# Reading an antibody interface on a Sphingobacterium DUF4377 protein

The target is a DUF4377 domain-containing protein from Sphingobacterium, and the sequence shown may be just one domain of it.

Target sequence: MKRLLLAALIGTAALVSFSSCKKEYITQEVNVLDGTSYVFPVKSTEWIKEGNNTYRKDVAISDLDQRYYEDGHVSAAIIFDTSNDRYEAIPSELYGYQFSYNYSIGVVRIYANDVSGSTPVAPDNMKVKIVLTDASIGN

The site combines β-strands with neighbouring loops. The binder is an antibody Fv, made of a heavy and a light variable domain.

Starting design: VH: DVHLQESGPGLVKPSQSLSLTCYVTGYSITSENLLTWIRQFPGNKLEWMGYISYKGTTSYNPSLKNRISITRDTSKNQFFLKLNSVTAEDTASYYCAAIIFLEDYSEDYWGQGTTLTVSS VL: QIVLTQSPAIMSASPGEKVTLTCSASSTIGTRPLYWYQQKPGSSPKLWIYSTSNLESGVPARFSGSGSGTSYSLTISSLEAEDGASYFCHQTYNSPRTFGGGTKLEIK

Predicted complex (target, then binder):
Amino acid sequence: MKRLLLAALIGTAALVSFSSCKKEYITQEVNVLDGTSYVFPVKSTEWIKEGNNTYRKDVAISDLDQRYYEDGHVSAAIIFDTSNDRYEAIPSELYGYQFSYNYSIGVVRIYANDVSGSTPVAPDNMKVKIVLTDASIGN
Amino acid sequence: DVHLQESGPGLVKPSQSLSLTCYVTGYSITSENLLTWIRQFPGNKLEWMGYISYKGTTSYNPSLKNRISITRDTSKNQFFLKLNSVTAEDTASYYCAAIIFLEDYSEDYWGQGTTLTVSS
Amino acid sequence: QIVLTQSPAIMSASPGEKVTLTCSASSTIGTRPLYWYQQKPGSSPKLWIYSTSNLESGVPARFSGSGSGTSYSLTISSLEAEDGASYFCHQTYNSPRTFGGGTKLEIK
């Protein structure tokens, strides 16, 4: 039975003194399922109004490539600068908004639909956490 | 000139389903809104039951334990409440309401209410 | 869920008096999704104050609203006989949306 060994080990390179020694690298290939986290500040003024009560923020993420789009997953959470005690996962109805998101290669679109019943406004200043999660194809 | 009017049977037997219609005039429910049901119990306590948005998204009070369904018919300019498996505790005045989203403000409209009694 | 508490359930006051009605929330809410409704007997509730402090069109200037966090109030600076009604606070901050139990204001 042949097993596949994949490893990419940064810092496992055996370094002998550079003044008089040869440099040896040991590289293994290991299948790694990556998770990459991004945190973006989003000011209230950055939202684009769509219709009377919907606001959109486009977040460019160049690492959101075909692999993450087809096989992985994008998750998102928000935290207001003024109530900085926990991230709230989206989609959810919170703070008088319905928050949702979608994504395409290179971009995540965050929507805030003001359902409070007051004069519609963009959300207060916040941070948006976006996590790109890789996955193995299960079928 | 926006007007909402509830219509329903007035009396429902325990374990049956309650069905109410809200007739909307002076406003098209295809516009940007929330179409809402609220009830008021004997003793005046108000309970938000849920809404259906202009996008078709629903939001329900979890106290109704999936007994509730809110739907709409945009061709008739009407929206509906269905509440399954009613008991005497569902006896209340039922209101339909609309929150209408405009460019710089929102408007709030309520129907006059209809009393529904759950009794044998 | 956010519980809104209004006490007392019944309050009496004379014309000309300053009246303050209170609404206490079980957790912090924003000021924008906090409302007051007025309801007279035989009528549906009517939006009276929106976003904590903004008067709905047609509401007399003697009414005002204030508050933040968990503590909100509706004030009538000089009570008039027509102000006798039940007043409910309401929040749309989190689902489920909730109403306070109401305060019935009786004019004497």

Binder residues carry H: or L: for the heavy or light chain, and target residues have no prefix. Numbering is sequential along each chain and follows no antibody scheme. Every structure and outcome here is a model's prediction, and none is measured in an assay.

Each mutant is built on the incumbent, the best design so far, and compared with it.

## 1. H:T57N and L:R97Y

Problem: What happens with H:T57N in CDR-H2 and L:R97Y in CDR-L3?

Solution: Computed binding is essentially unchanged, and the starting design stays. H:T57 rests against Q98, which asparagine only grazes. L:R97 forms a salt bridge with E93 and a hydrogen bond to the V115 backbone, whereas tyrosine just hydrogen-bonds to E93. CDR-H3 also loses contacts with V115, G117 and T119. The contacts do not explain why these losses cost so little.

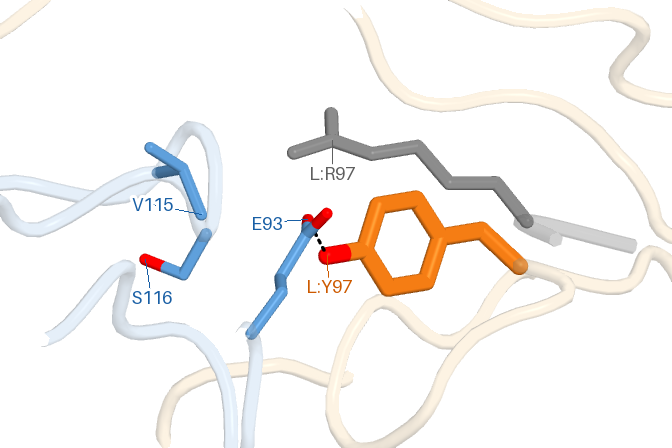
L:R97Y beside E93, V115 and S116, with the old side chain gray, the new one orange and target residues blue. Dashes in these pictures mark polar contacts in a single prediction; the text goes by what most predictions agree on, which may be fewer bonds.

## 2. L:N94E

Problem: How does L:N94E, which adds a negative charge to CDR-L3, fare?

Solution: The mutant ranks level with the incumbent and is not kept. The asparagine hydrogen-bonds to the Y95 backbone, while glutamate finds no lasting partner on the target. That bond appears dispensable.

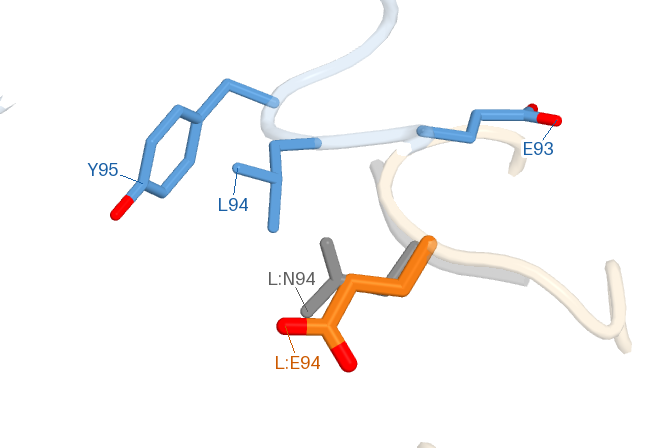
L:N94E near E93, L94 and Y95.

## 3. H:S59L and H:Y105L

Problem: What follows from H:S59L in CDR-H2 and H:Y105L in CDR-H3?

Solution: Predicted binding is weaker, so both are dropped. H:S59 hydrogen-bonds to E93, but leucine can only lean against it. Position 105 skims T119 and P120 with either side chain. Replacing a carboxylate's polar partner with hydrocarbon is the likelier cost, though neither substitution is tested alone.

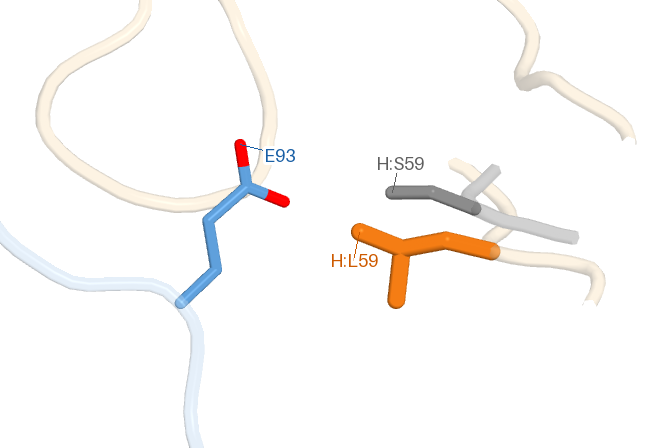
H:S59L next to E93.

## 4. H:E32T and H:S106Y

Problem: Where do H:E32T in CDR-H1 and H:S106Y in CDR-H3 take the design?

Solution: Computed binding goes down sharply, and the incumbent stands. H:E32 lies against G51 and N52 and hydrogen-bonds to the N52 backbone. H:S106 sits against G117 and bonds to the S118 backbone. The mutant cannot be placed reliably on the target, so its contacts are unknown. Threonine may fall short of one loop, or tyrosine may crowd the other.

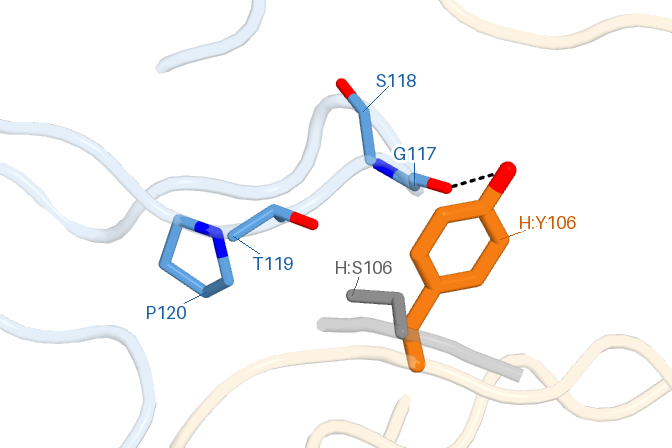
H:S106Y with G117, S118, T119 and P120.

## 5. H:F101H and H:L102Y

Problem: What do the adjacent CDR-H3 substitutions H:F101H and H:L102Y do?

Solution: This is a much poorer predicted binder, and it is discarded. H:F101 bonds to N52 through its backbone and lays its ring against N53 and V115, while H:L102 only brushes N52 and P120. The mutant's placement is too uncertain to interpret. The smaller, more polar histidine may fill its space poorly, but the added bulk at 102 could also be responsible.

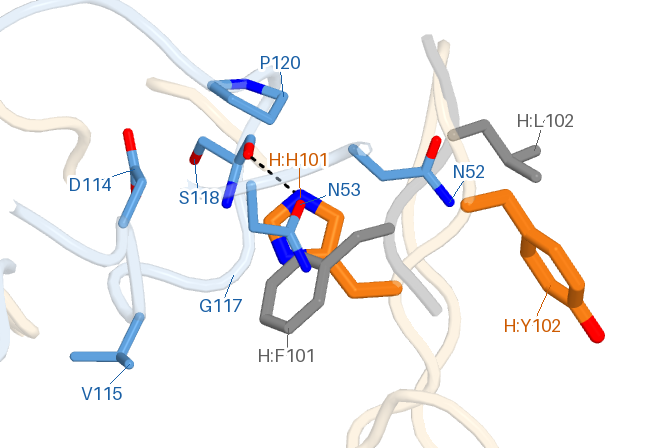
H:F101H and H:L102Y near N52, N53, V115 and P120.

## 6. H:S53L and L:Y35H

Problem: What is the effect of H:S53L in CDR-H2 together with L:Y35H in CDR-L1?

Solution: Predicted binding is stronger, and this mutant becomes the incumbent. H:S53 has no consistent contact, whereas leucine reaches N113. New hydrogen bonds join H:Y54 to N113 and H:E32 to the N53 backbone.

L:Y35 touches G117 and bonds to S116 and S118; the shorter histidine keeps just the bond to the S116 backbone. CDR-H3 also loses contacts with G117 and T119. Filling the space beside N113 plausibly outweighs these losses, but the credit belongs to the pair.

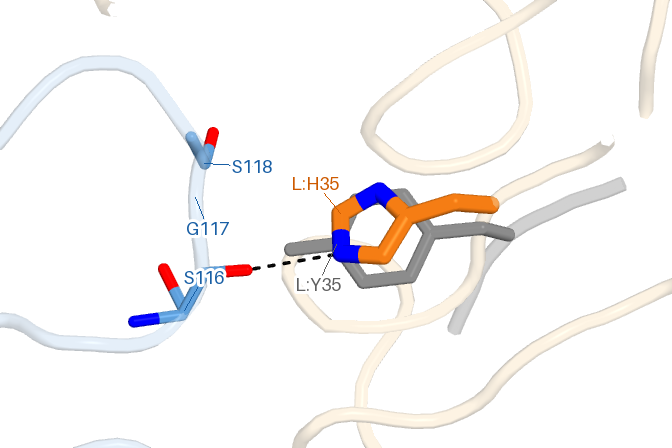
L:Y35H beside S116, G117 and S118.

## 7. H:D104E and L:Y93W

Problem: Does enlarging two side chains, with H:D104E in CDR-H3 and L:Y93W in CDR-L3, change anything?

Solution: The ranking hardly moves, and neither is retained. Either acid at 104 stays at the fringe of T119 and P120. Tryptophan, like tyrosine, rests on Y95 and makes backbone-to-backbone hydrogen bonds with Y95 and G96, which need no particular side chain. Added contacts from H:L53 to Q98 and from L:R32 to S118 bring no evident benefit.

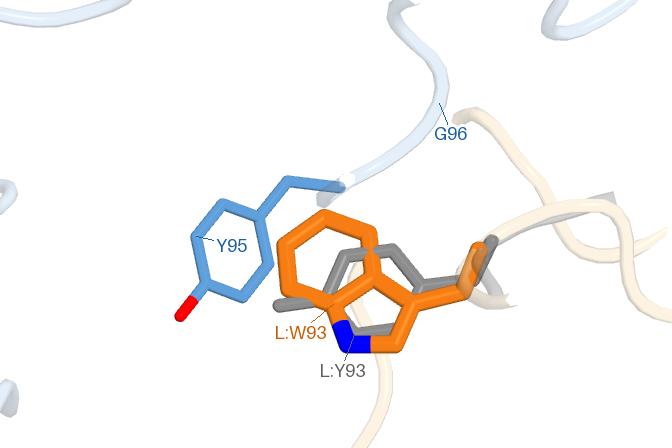
L:Y93W with Y95 and G96.

## 8. L:P33N

Problem: What comes of replacing a CDR-L1 proline, as in L:P33N?

Solution: The mutant scores above the incumbent and takes its place. Proline lightly touches S116, and asparagine makes only glancing contact with Y95, G96 and S116. Elsewhere, L:R97 settles against V115 while H:I99 leaves G117. The substitution acts alone, yet the contacts offer no clear explanation. Removing proline's backbone constraint may help the loop adjust, though the replacement's size and shape could matter too.

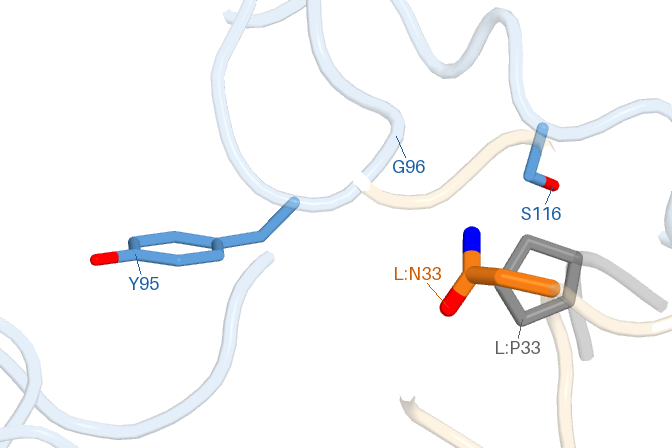
L:P33N near Y95, G96 and S116.

## 9. H:K55Y and H:T58N

Problem: How does CDR-H2 respond to H:K55Y and H:T58N?

Solution: Predicted binding holds steady, so the incumbent remains. H:K55 grazes N113, and tyrosine grazes both N113 and Q98. Position 58 stays marginal to Q98. H:L53 shifts from N113 to Q98 and V115, H:F101 regains V115, and H:Y54 loses its bond to N53. These exchanges seem to cancel.

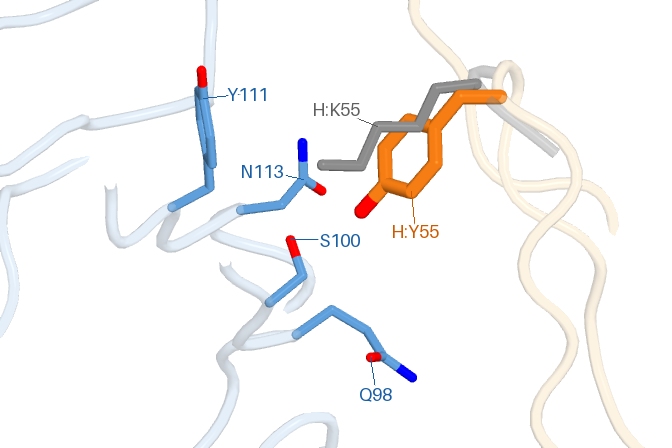
H:K55Y near Q98, S100, Y111 and N113.

## 10. H:Y51I and H:Y54D

Problem: What happens when H:Y51I and H:Y54D replace two CDR-H2 tyrosines?

Solution: The mutant ranks far worse and is set aside. H:Y51 lies against E93 and hydrogen-bonds to E93 and Q98; isoleucine, with no hydroxyl, scarcely reaches E93. H:Y54 bonds to N53 and T54, while the short aspartate holds no contact. H:L53 also loses N113. These polar target residues apparently need partners with both reach and hydrogen-bonding ability, though the loss cannot be divided between the tyrosines.

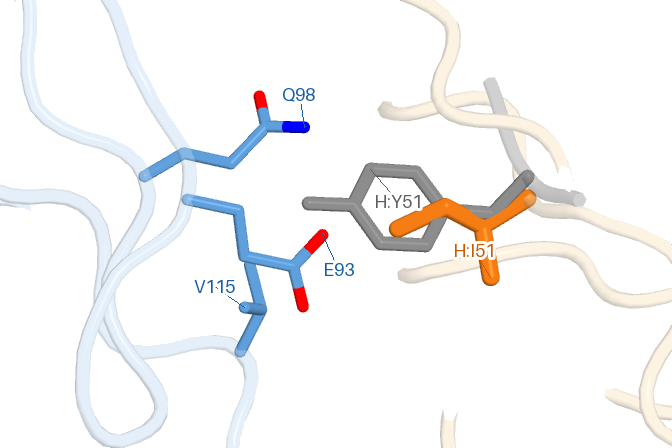
H:Y51I with E93, Q98 and V115.

## 11. H:L53I and L:N33W

Problem: What results from H:L53I in CDR-H2 combined with L:N33W in CDR-L1?

Solution: The mutant scores far below the incumbent, which stays. Leucine fits against N113, but isoleucine only skims N113 and V115, and H:Y54 loses its bond to N53. Tryptophan engages more than asparagine does, pressing on Y95 and S116 and bonding to the Y95 backbone. H:I99 and H:S106 also gain contact with G117.

More contact evidently does not guarantee stronger predicted binding. Isoleucine's branch near the backbone may disturb CDR-H2, or the large indole may strain the fit.

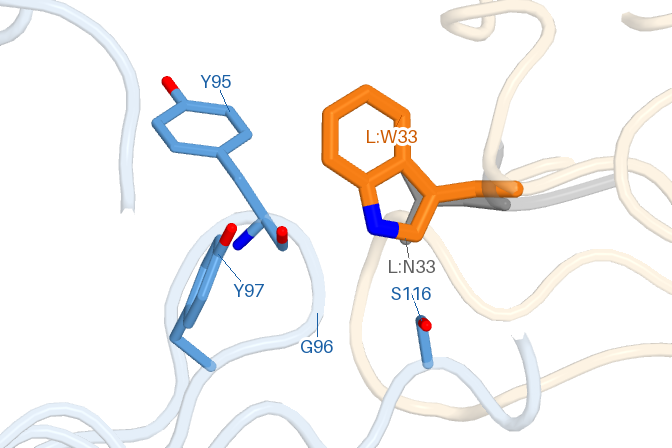
L:N33W beside Y95, G96, Y97 and S116.

## 12. H:E103D

Problem: What does shortening a CDR-H3 acid through H:E103D do?

Solution: Computed binding stays about where it is, and the substitution is not kept. Glutamate brushes K49 and N52. Aspartate forms a salt bridge with K49 and bonds to it through the backbone. An ion pair at the edge of a site may yield little because water competes for both charges.

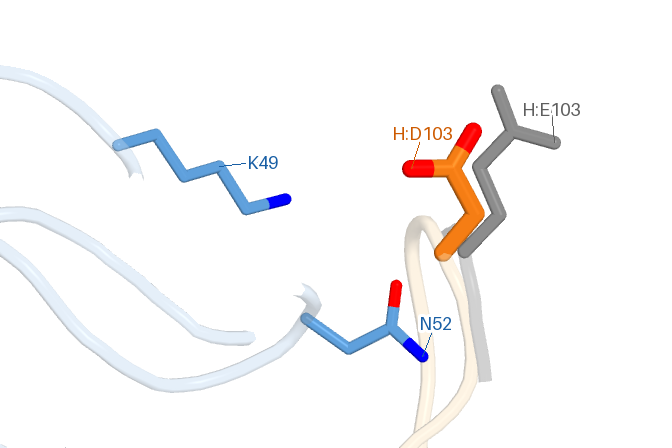
H:E103D with K49 and N52.

## 13. H:K55N and L:S51L

Problem: How do H:K55N in CDR-H2 and L:S51L in CDR-L2 compare with the incumbent?

Solution: Computed binding goes down, and both are rejected. Position 55 grazes N113 before and after. L:S51 hydrogen-bonds to S118, whereas leucine merely touches it. New contacts from H:I99 and H:S106 to G117 do not compensate. As in mutant 3, a serine's bond gives way to nonpolar contact, a plausible cause that is again not isolated.

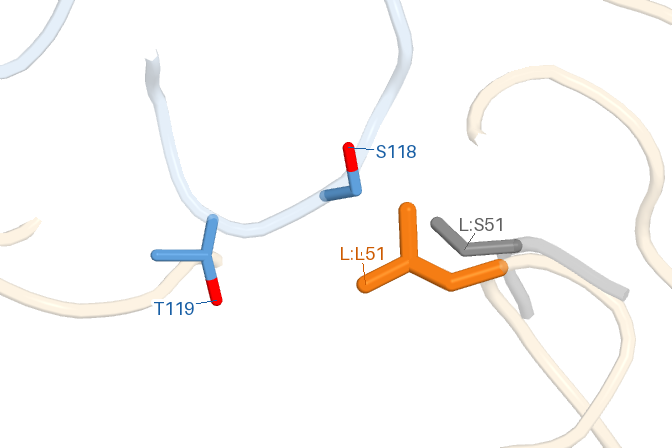
L:S51L beside S118 and T119.

## 14. H:F101Y and H:S106I

Problem: What do H:F101Y and H:S106I, both in CDR-H3, bring about?

Solution: This is a better predicted binder, and it becomes the incumbent. Tyrosine preserves phenylalanine's backbone bond to N52 and its contact with N53, while adding contact with P120 and a hydrogen bond to the D114 backbone. H:S106 by now only skims S118 and P120, but isoleucine nestles against G117 and S118. H:Y51 also closes on Q98, and L:R32 bonds to Y97.

Unlike histidine in mutant 5, tyrosine keeps the six-membered ring and extends it with a hydroxyl. Isoleucine may suit the flat surface that G117 offers. Either or both could supply the gain.

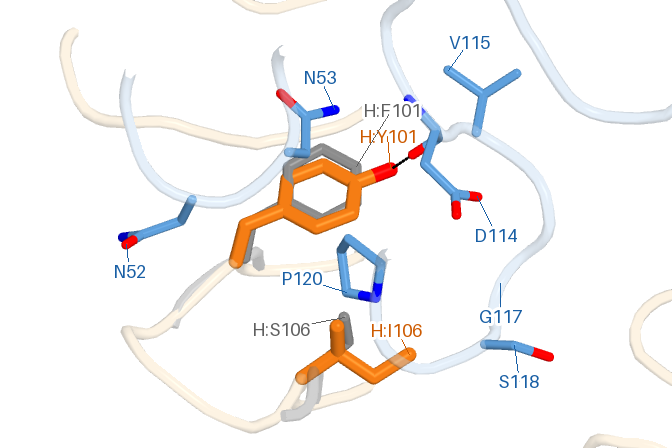
H:F101Y and H:S106I among N52, N53, D114, G117, S118 and P120.

## 15. H:D104Y

Problem: Does H:D104Y, trading a CDR-H3 charge for a ring, make a difference?

Solution: Predicted binding is much the same, and the incumbent is kept. Both side chains have only slight contact with T119. Together with mutant 7, this suggests that position 104 is tolerant because it has little to do with the target.

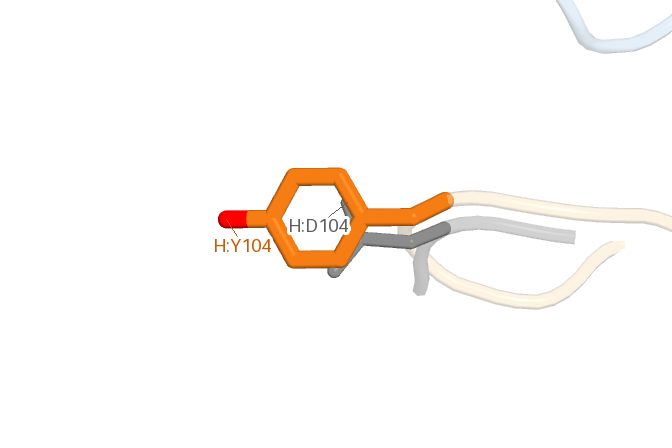
H:D104Y, with no target residue close enough to be drawn.

## 16. H:I106H and L:Y93G

Problem: What follows from H:I106H in CDR-H3 and L:Y93G in CDR-L3?

Solution: The mutant ranks worse and is not carried forward. Histidine keeps isoleucine's contact with S118 and swaps its snug fit against G117 for hydrogen bonds to G117 and T119. Glycine preserves the backbone bonds to Y95 and G96 but has no ring to lay on Y95. L:R32 loses bonds to S118 and T119, and H:Y51 loosens against Q98. The new bonds seem not to repay these losses, and glycine may also make CDR-L3 too flexible.

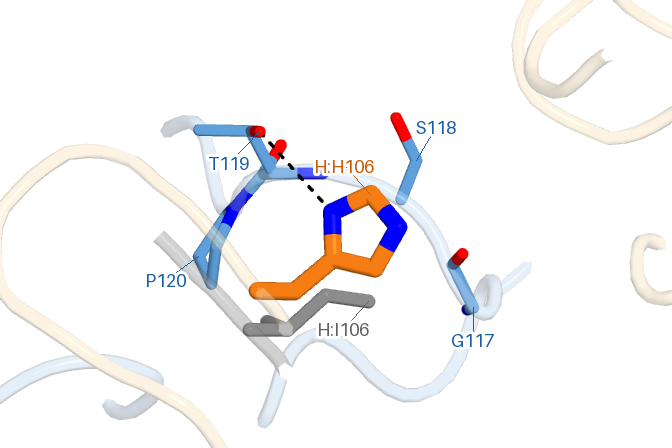
H:I106H with G117, S118, T119 and P120.

## What this target wants from a binder

The best design is mutant 14, which carries H:S53L, L:Y35H, L:P33N, H:F101Y and H:S106I. It ranks far better than the start, and its interface is predicted with confidence.

Final design: VH: DVHLQESGPGLVKPSQSLSLTCYVTGYSITSENLLTWIRQFPGNKLEWMGYILYKGTTSYNPSLKNRISITRDTSKNQFFLKLNSVTAEDTASYYCAAIIYLEDYIEDYWGQGTTLTVSS VL: QIVLTQSPAIMSASPGEKVTLTCSASSTIGTRNLHWYQQKPGSSPKLWIYSTSNLESGVPARFSGSGSGTSYSLTISSLEAEDGASYFCHQTYNSPRTFGGGTKLEIK

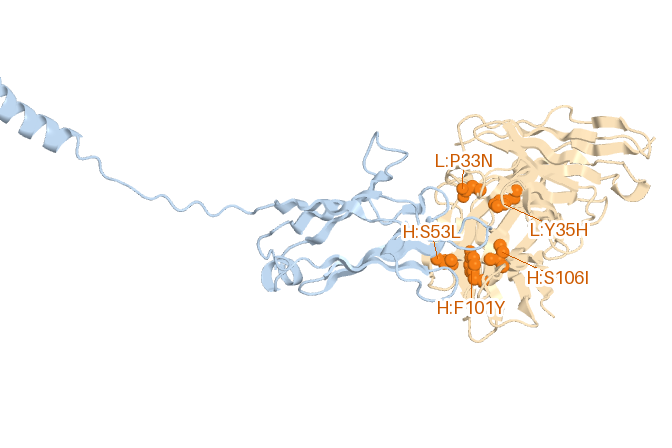
The final complex, with the target pale blue, the binder pale orange and side chains that differ from the start as orange spheres.

On the strands, the predictions favor hydrogen-bonding side chains: H:Y51 for E93 and Q98, H:S59 for E93, and H:Y54 for N53, T54 and N113. Leucine at H:53 supplies nonpolar contact with N113. At the loop around N52, they favor the long H:E32 and a tyrosine at H:101, which also reaches D114 and P120.

The stretch from D114 to V121 is held by both chains. Here the predictions favor isoleucine at H:106, histidine at L:35, serine at L:51 and asparagine at nearby L:33. L:R32 pairs with D114 and bonds along this loop, though it is never varied. L:R97 pairs with E93 but appears replaceable. At L:93, either tyrosine or tryptophan serves against Y95.

The predictions disfavor leucine in place of the hydrogen-bonding serines, loss of the CDR-H2 tyrosines, and stripping the ring from L:93. Designs with tyrosine or histidine at H:106, histidine at H:101, or isoleucine at H:53 plus tryptophan at L:33 also fall behind. All these cautions come from paired substitutions, so individual blame is uncertain. The changes tried at peripheral H:103, H:104 and L:94 offer no predicted gain, even when they add a salt bridge.